# Reading the surface of RimM with a minibinder

The binder covers a patch of ribosome maturation factor RimM from Chishuiella changwenlii made up of an exposed strand edge and the loops and short helical stretches around it. Charged and hydrophobic side chains lie close together there.

Target sequence: MIKYKLTKRKNKIKGVVLNTSKELTVLINNPVDYQIDGLLIINNSKIEKESLVLDELKDYIITDKFKSICIKNNYQKIEYKNFQDLFYYLKINEIFCELSLTKEDSIYIGRVIDIKHNSIDIDFYTTDFNLLDKAYVLFDDITTIKIFTDYSLTFKEFHK

Starting binder, 83 residues: GKKIKTTYELTLSYKGVKDLEVRQQIRQVMEERIREFAKEGGTFEEFEEMVEEVMEEVKEILEENGIEVDFEYEVEKTEEEVN

The two are predicted to dock like this:
Amino acid sequence: MIKYKLTKRKNKIKGVVLNTSKELTVLINNPVDYQIDGLLIINNSKIEKESLVLDELKDYIITDKFKSICIKNNYQKIEYKNFQDLFYYLKINEIFCELSLTKEDSIYIGRVIDIKHNSIDIDFYTTDFNLLDKAYVLFDDITTIKIFTDYSLTFKEFHK
Amino acid sequence: GKKIKTTYELTLSYKGVKDLEVRQQIRQVMEERIREFAKEGGTFEEFEEMVEEVMEEVKEILEENGIEVDFEYEVEKTEEEVN
Repeated sequence: MIKYKLTKRKNKIKGVVLNTSKELTVLINNPVDYQIDGLLIINNSKIEKESLVLDELKDYIITDKFKSICIKNNYQKIEYKNFQDLFYYLKINEIFCELSLTKEDSIYIGRVIDIKHNSIDIDFYTTDFNLLDKAYVLFDDITTIKIFTDYSLTFKEFHK
Repeated sequence: GKKIKTTYELTLSYKGVKDLEVRQQIRQVMEERIREFAKEGGTFEEFEEMVEEVMEEVKEILEENGIEVDFEYEVEKTEEEVN
């Protein structure tokens, strides 16, 4: 289990690391106890501290449960080489994501519309599943990205 | 009766290490050594000693390869009552 102190965030986040690349760290999102809620993807440039926590039993349980979730839901790609690779995958599969931006401690939910060299165009949505705004987001403005969470999967089901 | 969960934690702070690949290498080495420590078991004092020894080795290797070594670490023991 690893805990992360991120730039401009008071509370550490935590999870079981699935993979790491130069730009991104992909975690099994573990919000409480043995619960799993999708993937939590970190912009590596926003990591200030890493806390390595020795808890082999918890790591095993979470990893084993996540394997079952992947099989049941047919999650085919859970490793991402960089921001371009991640957002391309999200765009072509119309996967809703939750973005946490560095300068604001707010979470935005949306779908990627277009991908540029260091940014995305994204449609942001209200909690009532309506298009709120179209936004231009630099990769460097992003602290975390969540996908396959209960919240984001609800948007895929009920998006209008 | 009450049960106590004891957890050992290593925190790495990358103040002067700007190369993300170097950060990842440090974490991977420390993670491997912590897993080895877990298999043998030990006291918190033994954990602290292991971390200090490995961290000195890591810093020496990085410096020999011309890599600036400006990061800090902290070890903690946490005890929780579990129900």

The binder's first strand pairs with the target strand around E50 and L52, while its first helix lies alongside, reaching from target N44 to L54. No binding measurements enter this tutorial; every structure and outcome is a prediction. Each mutant is built on the best design so far, called the reference, and compared with it. Swaps always refer to the binder.

## 1. I34M

Q: Does I34M improve binding to the target?

A: Yes, predicted binding improves. In the first helix, M34 rests against target L52 and L54, just as isoleucine did. Methionine is unbranched and flexible, so it may fit this leucine pair more comfortably. Elsewhere, binder R23 gains a hydrogen bond to the backbone of target N44, though some packing contacts disappear. This mutant becomes the reference.

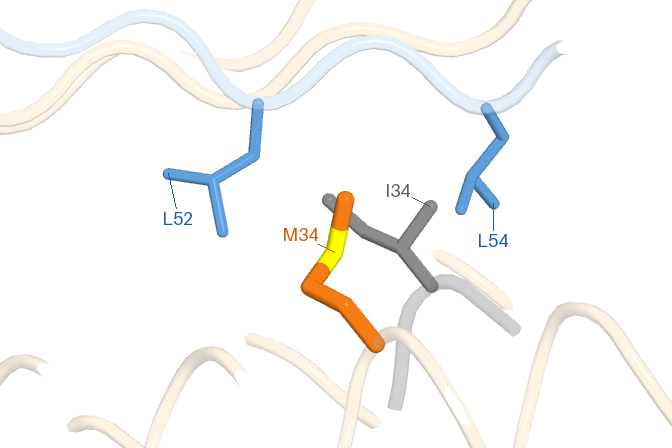
I34M beside target L52 and L54, with the old side chain gray, the new one orange and target residues blue. These views use one predicted model apiece and draw its polar contacts as dashes; some don't hold up in repeat predictions, and the text doesn't count them.

## 2. E21D

Q: What does E21D do to the binder's affinity for the target?

A: Nothing meaningful; predicted affinity holds steady. E21, in the first helix, leans on target K22, whereas the shorter aspartate makes no lasting contact. Keeping a negative charge near that lysine may be enough. The reference stays.

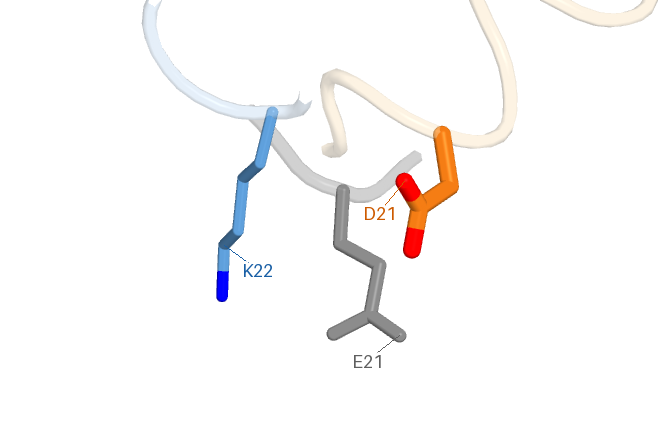
E21D shown with target K22.

## 3. E9Q + F37W + F47Y

Q: Is E9Q + F37W + F47Y a good idea or a bad idea for binding?

A: A bad idea; predicted binding drops sharply. On the strand, Q9 still touches target S51 and V53 but loses glutamate's salt bridge to target K3 and hydrogen bond to S51. The phenylalanines at 37 and 47, in the first and second helices, both contact target L54, and neither replacement does so steadily. This mutant alone cannot apportion the blame.

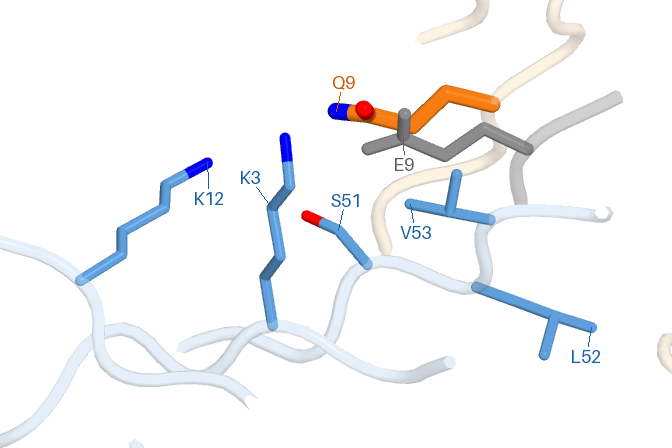
E9Q among target K3, S51, L52 and V53.

## 4. E21K

Q: Is the E21K mutant an improvement over the reference for binding the target?

A: No, it is predicted to be a step backward. The contact with target K22 goes. Aspartate lost it too without penalty, so the likelier cause is placing a positive charge near a lysine.

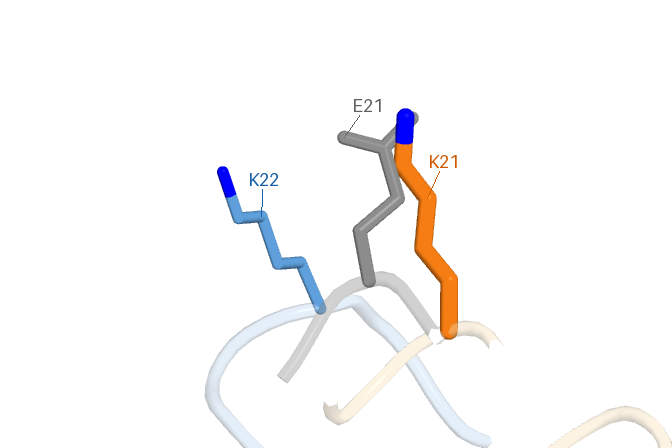
E21K shown with target K22.

## 5. S13D + E21D + R27Y

Q: Does S13D + E21D + R27Y improve binding to the target?

A: Yes, the prediction is for stronger binding. On the strand, D13 lies against target K49 as serine did, now with a complementary charge. D21 this time forms a salt bridge with target K22. In the first helix, Y27 gives up arginine's salt bridge to target E50 but still packs against T20 and E50, and also reaches target I2.

E21D alone was neutral, so the gain probably involves the other swaps, whose shares are unknown. All three enter the reference.

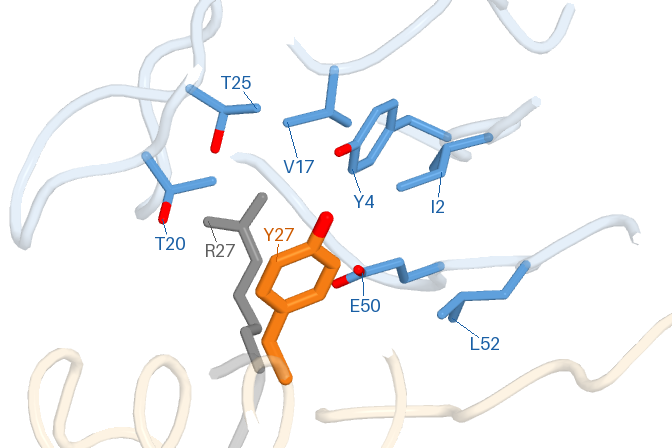
R27Y amid target I2, T20, E50 and their neighbors.

## 6. E9F + L20F + A38M

Q: What does E9F + L20F + A38M do to affinity for the target?

A: It lowers predicted affinity greatly. In the reference, E9 bonds to target K3 and S51, while in the first helix L20 meets target K22 and N44, and A38 meets target E56. The mutant cannot be placed reliably on the target, so its contacts are unknown. Lost charge pairing and added bulk are both plausible causes.

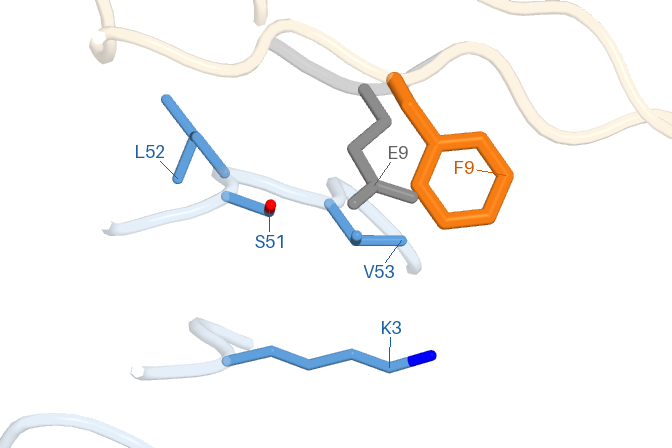
E9F with target K3, S51, L52 and V53.

## 7. E9R

Q: And E9R, good idea or bad idea for binding?

A: Bad idea; binding is expected to weaken. Arginine keeps the packing against target S51 and V53, but the hydrogen bond to S51 goes, and the salt bridge with target K3 becomes a meeting of positive charges. Together with the earlier mutants here, this suggests that position 9 needs its acid.

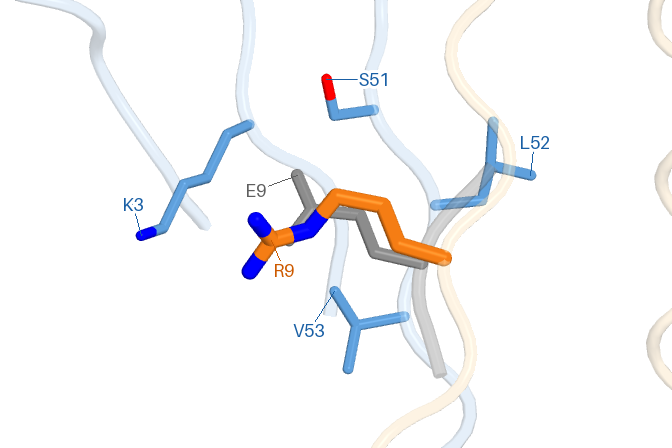
E9R facing target K3, S51 and V53.

## 8. F47Y

Q: Is F47Y a better binder than the reference?

A: No, it is a long step backward in predicted binding. Both rings touch target L54, so the contacts do not explain the size of the loss. Tyrosine's hydroxyl may be poorly accommodated in hydrophobic surroundings. This swap could account for much of the drop in mutant 3.

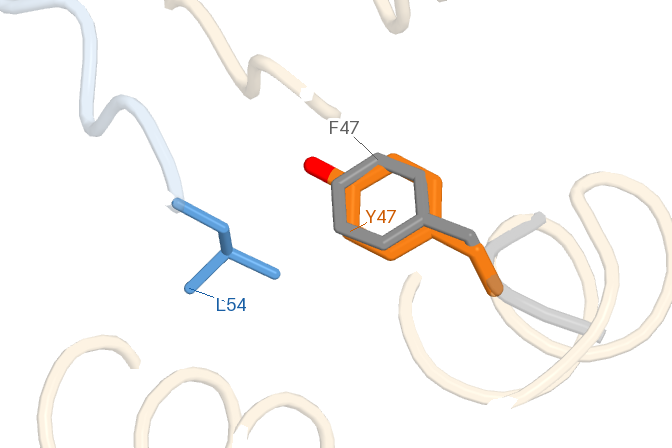
F47Y next to target L54.

## 9. L20M

Q: Does L20M improve binding to the target?

A: No, it makes predicted binding worse. Methionine keeps leucine's contacts with target K22 and N44 and adds target S45, so the contacts offer no clear explanation. Leucine's branched shape may simply fit better, and touching more residues need not help.

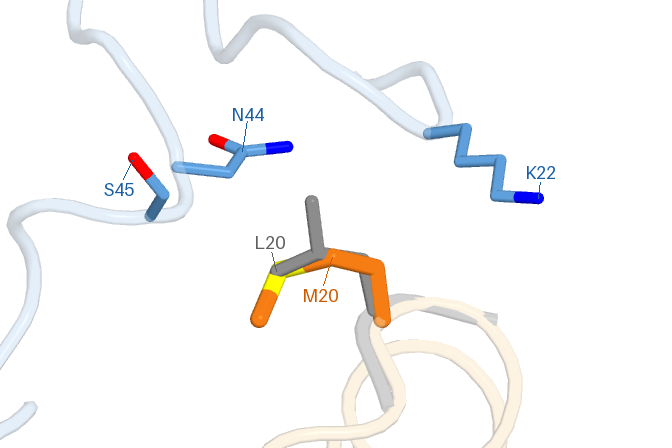
L20M beside target K22, N44 and S45.

## 10. L12M

Q: What does L12M do to the binder's affinity?

A: It raises computed affinity. This strand position hydrogen-bonds to target E50 backbone to backbone, both before and after. Binder R23 regains its bond to the backbone of target N44, which was lost in mutant 5. Methionine may help indirectly by adjusting how strand and helix sit together, although that bond also returned in mutants that fared worse. L12M joins the reference.

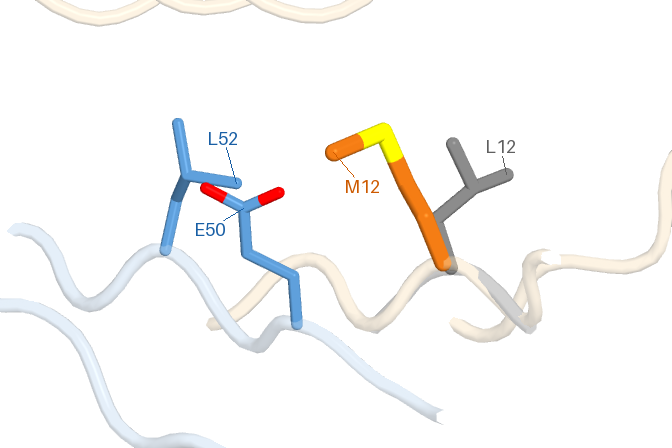
L12M near target E50 and L52.

## 11. R23L

Q: Good idea or bad idea for binding: R23L?

A: Bad idea; modelled binding falls steeply. From the first helix, R23 hydrogen-bonds to the backbone of target N44 and I47. Leucine is shorter, has no side-chain donor and makes no lasting target contact. Binder F47 also leaves target L54. The arginine probably anchors this end of the helix.

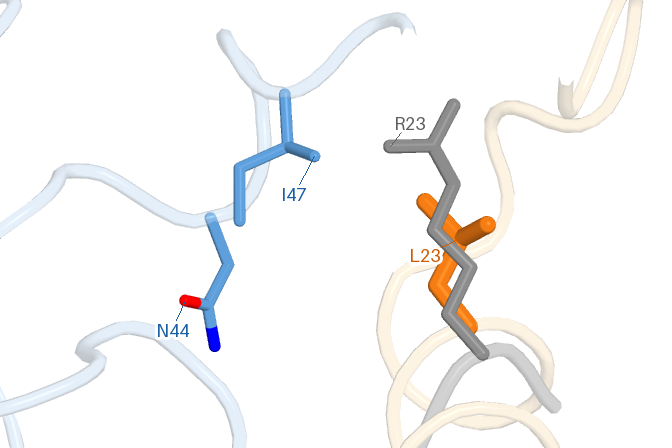
R23L with target N44 and I47.

## 12. E31R

Q: Is the E31R mutant an improvement over the reference?

A: No, predicted binding slips backward. E31, in the first helix, only grazes target L52, while arginine packs against both L52 and target I2. Binder Y14, however, loses its contact with target I47. A long, positively charged side chain may suit these hydrophobic partners poorly, but the contacts leave the cause uncertain.

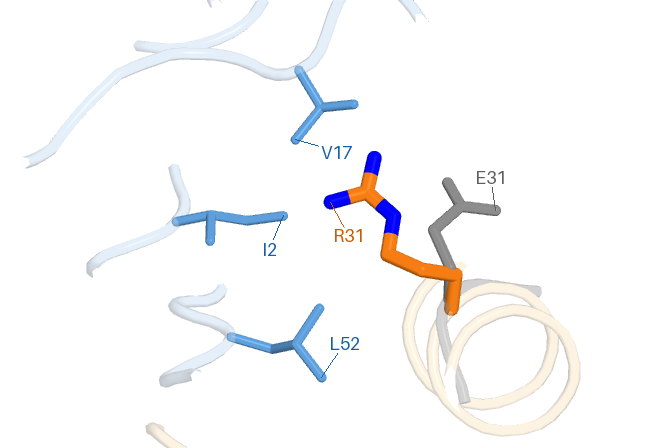
E31R among target I2, V17 and L52.

## 13. Q24L + M30A + F71L

Q: Does Q24L + M30A + F71L improve binding to the target?

A: Yes, binding is predicted to improve. In the first helix, L24 keeps glutamine's contact with target S21 but loses its hydrogen bond to the backbone of target K22. Position 30 only brushes target L52 with either side chain, and loop position 71 makes no steady contact before or after.

No new contact explains the gain. The binder's internal packing may be involved, and no single swap can take credit. All three pass into the reference.

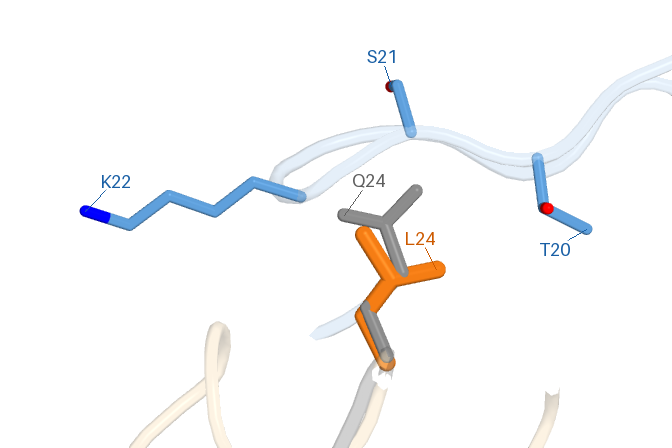
Q24L beside target T20, S21 and K22.

## 14. Y27W

Q: What does Y27W do to affinity for the target?

A: It lowers predicted affinity. Tryptophan still lies against target T20 and E50, adds a hydrogen bond to E50, and trades target I2 for V17. Tyrosine's shape and its reach to I2 may be worth more than the extra bond.

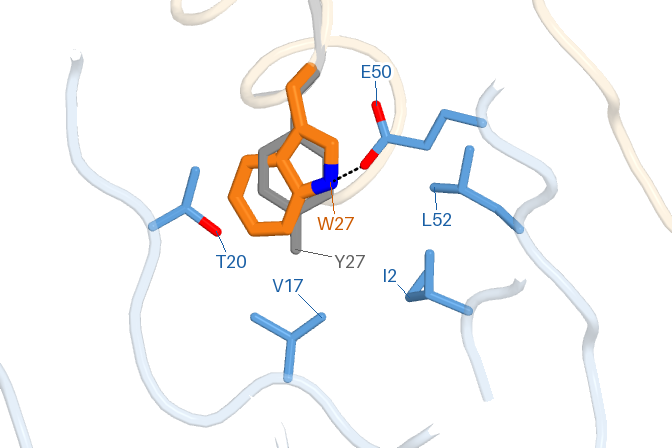
Y27W among target I2, V17, T20 and E50.

## 15. T11A + L20F + R23Y

Q: Is T11A + L20F + R23Y a good idea or a bad idea for binding?

A: A bad idea; predicted binding drops a long way. On the strand, A11 still touches target S51 but loses threonine's hydrogen bond to it and the contact with target K49. F20 shifts from target N44 and S45 toward T20 and S21, keeping K22. Y23 bonds to target E50 in place of the N44 and I47 backbone. Losing arginine is a likely contributor, given R23L, but these swaps are not separated.

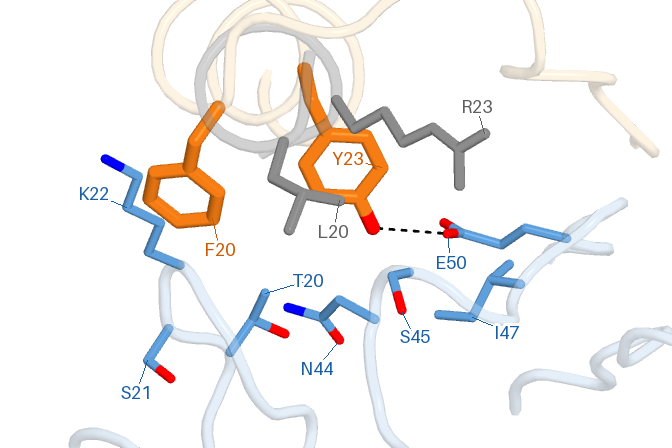
L20F and R23Y with target T20, S21, K22, N44, S45, I47 and E50.

## What this surface asks for

The best design is mutant 13, which carries L12M + S13D + E21D + Q24L + R27Y + M30A + I34M + F71L. It is predicted to bind far better than the start, with a confidently modelled interface.

Final binder: GKKIKTTYELTMDYKGVKDLDVRLQIYQVAEERMREFAKEGGTFEEFEEMVEEVMEEVKEILEENGIEVDLEYEVEKTEEEVN

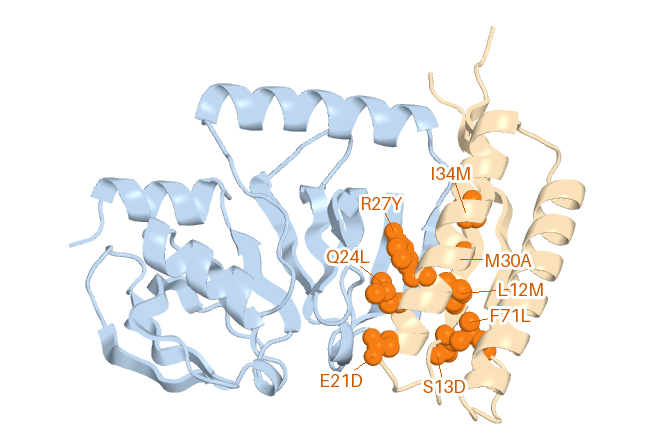
The final complex, with the target pale blue, the binder pale orange and side chains that differ from the start as orange spheres.

The predictions favor a binder strand paired with the target's edge, through backbone bonds from binder positions 8, 10, 12 and 14 to target L54, L52, E50 and E48. Along it, they favor glutamate at 9 for target K3 and S51, and methionine at 12. In the first helix, they favor leucine at 20, arginine at 23 for the backbone of target N44 and I47, an acid at 21 near target K22, and tyrosine over tryptophan at 27. Target L52 and L54 appear to want hydrophobic cover, with methionine at binder 34 and phenylalanine at 47. D13, L24, A30 and L71 are supported only as members of combinations.

The predictions argue against positive charge at binder 9, 21 or 31, a hydroxyl on the ring at 47, and giving up R23. They also caution against choosing a side chain just because it touches more of the target.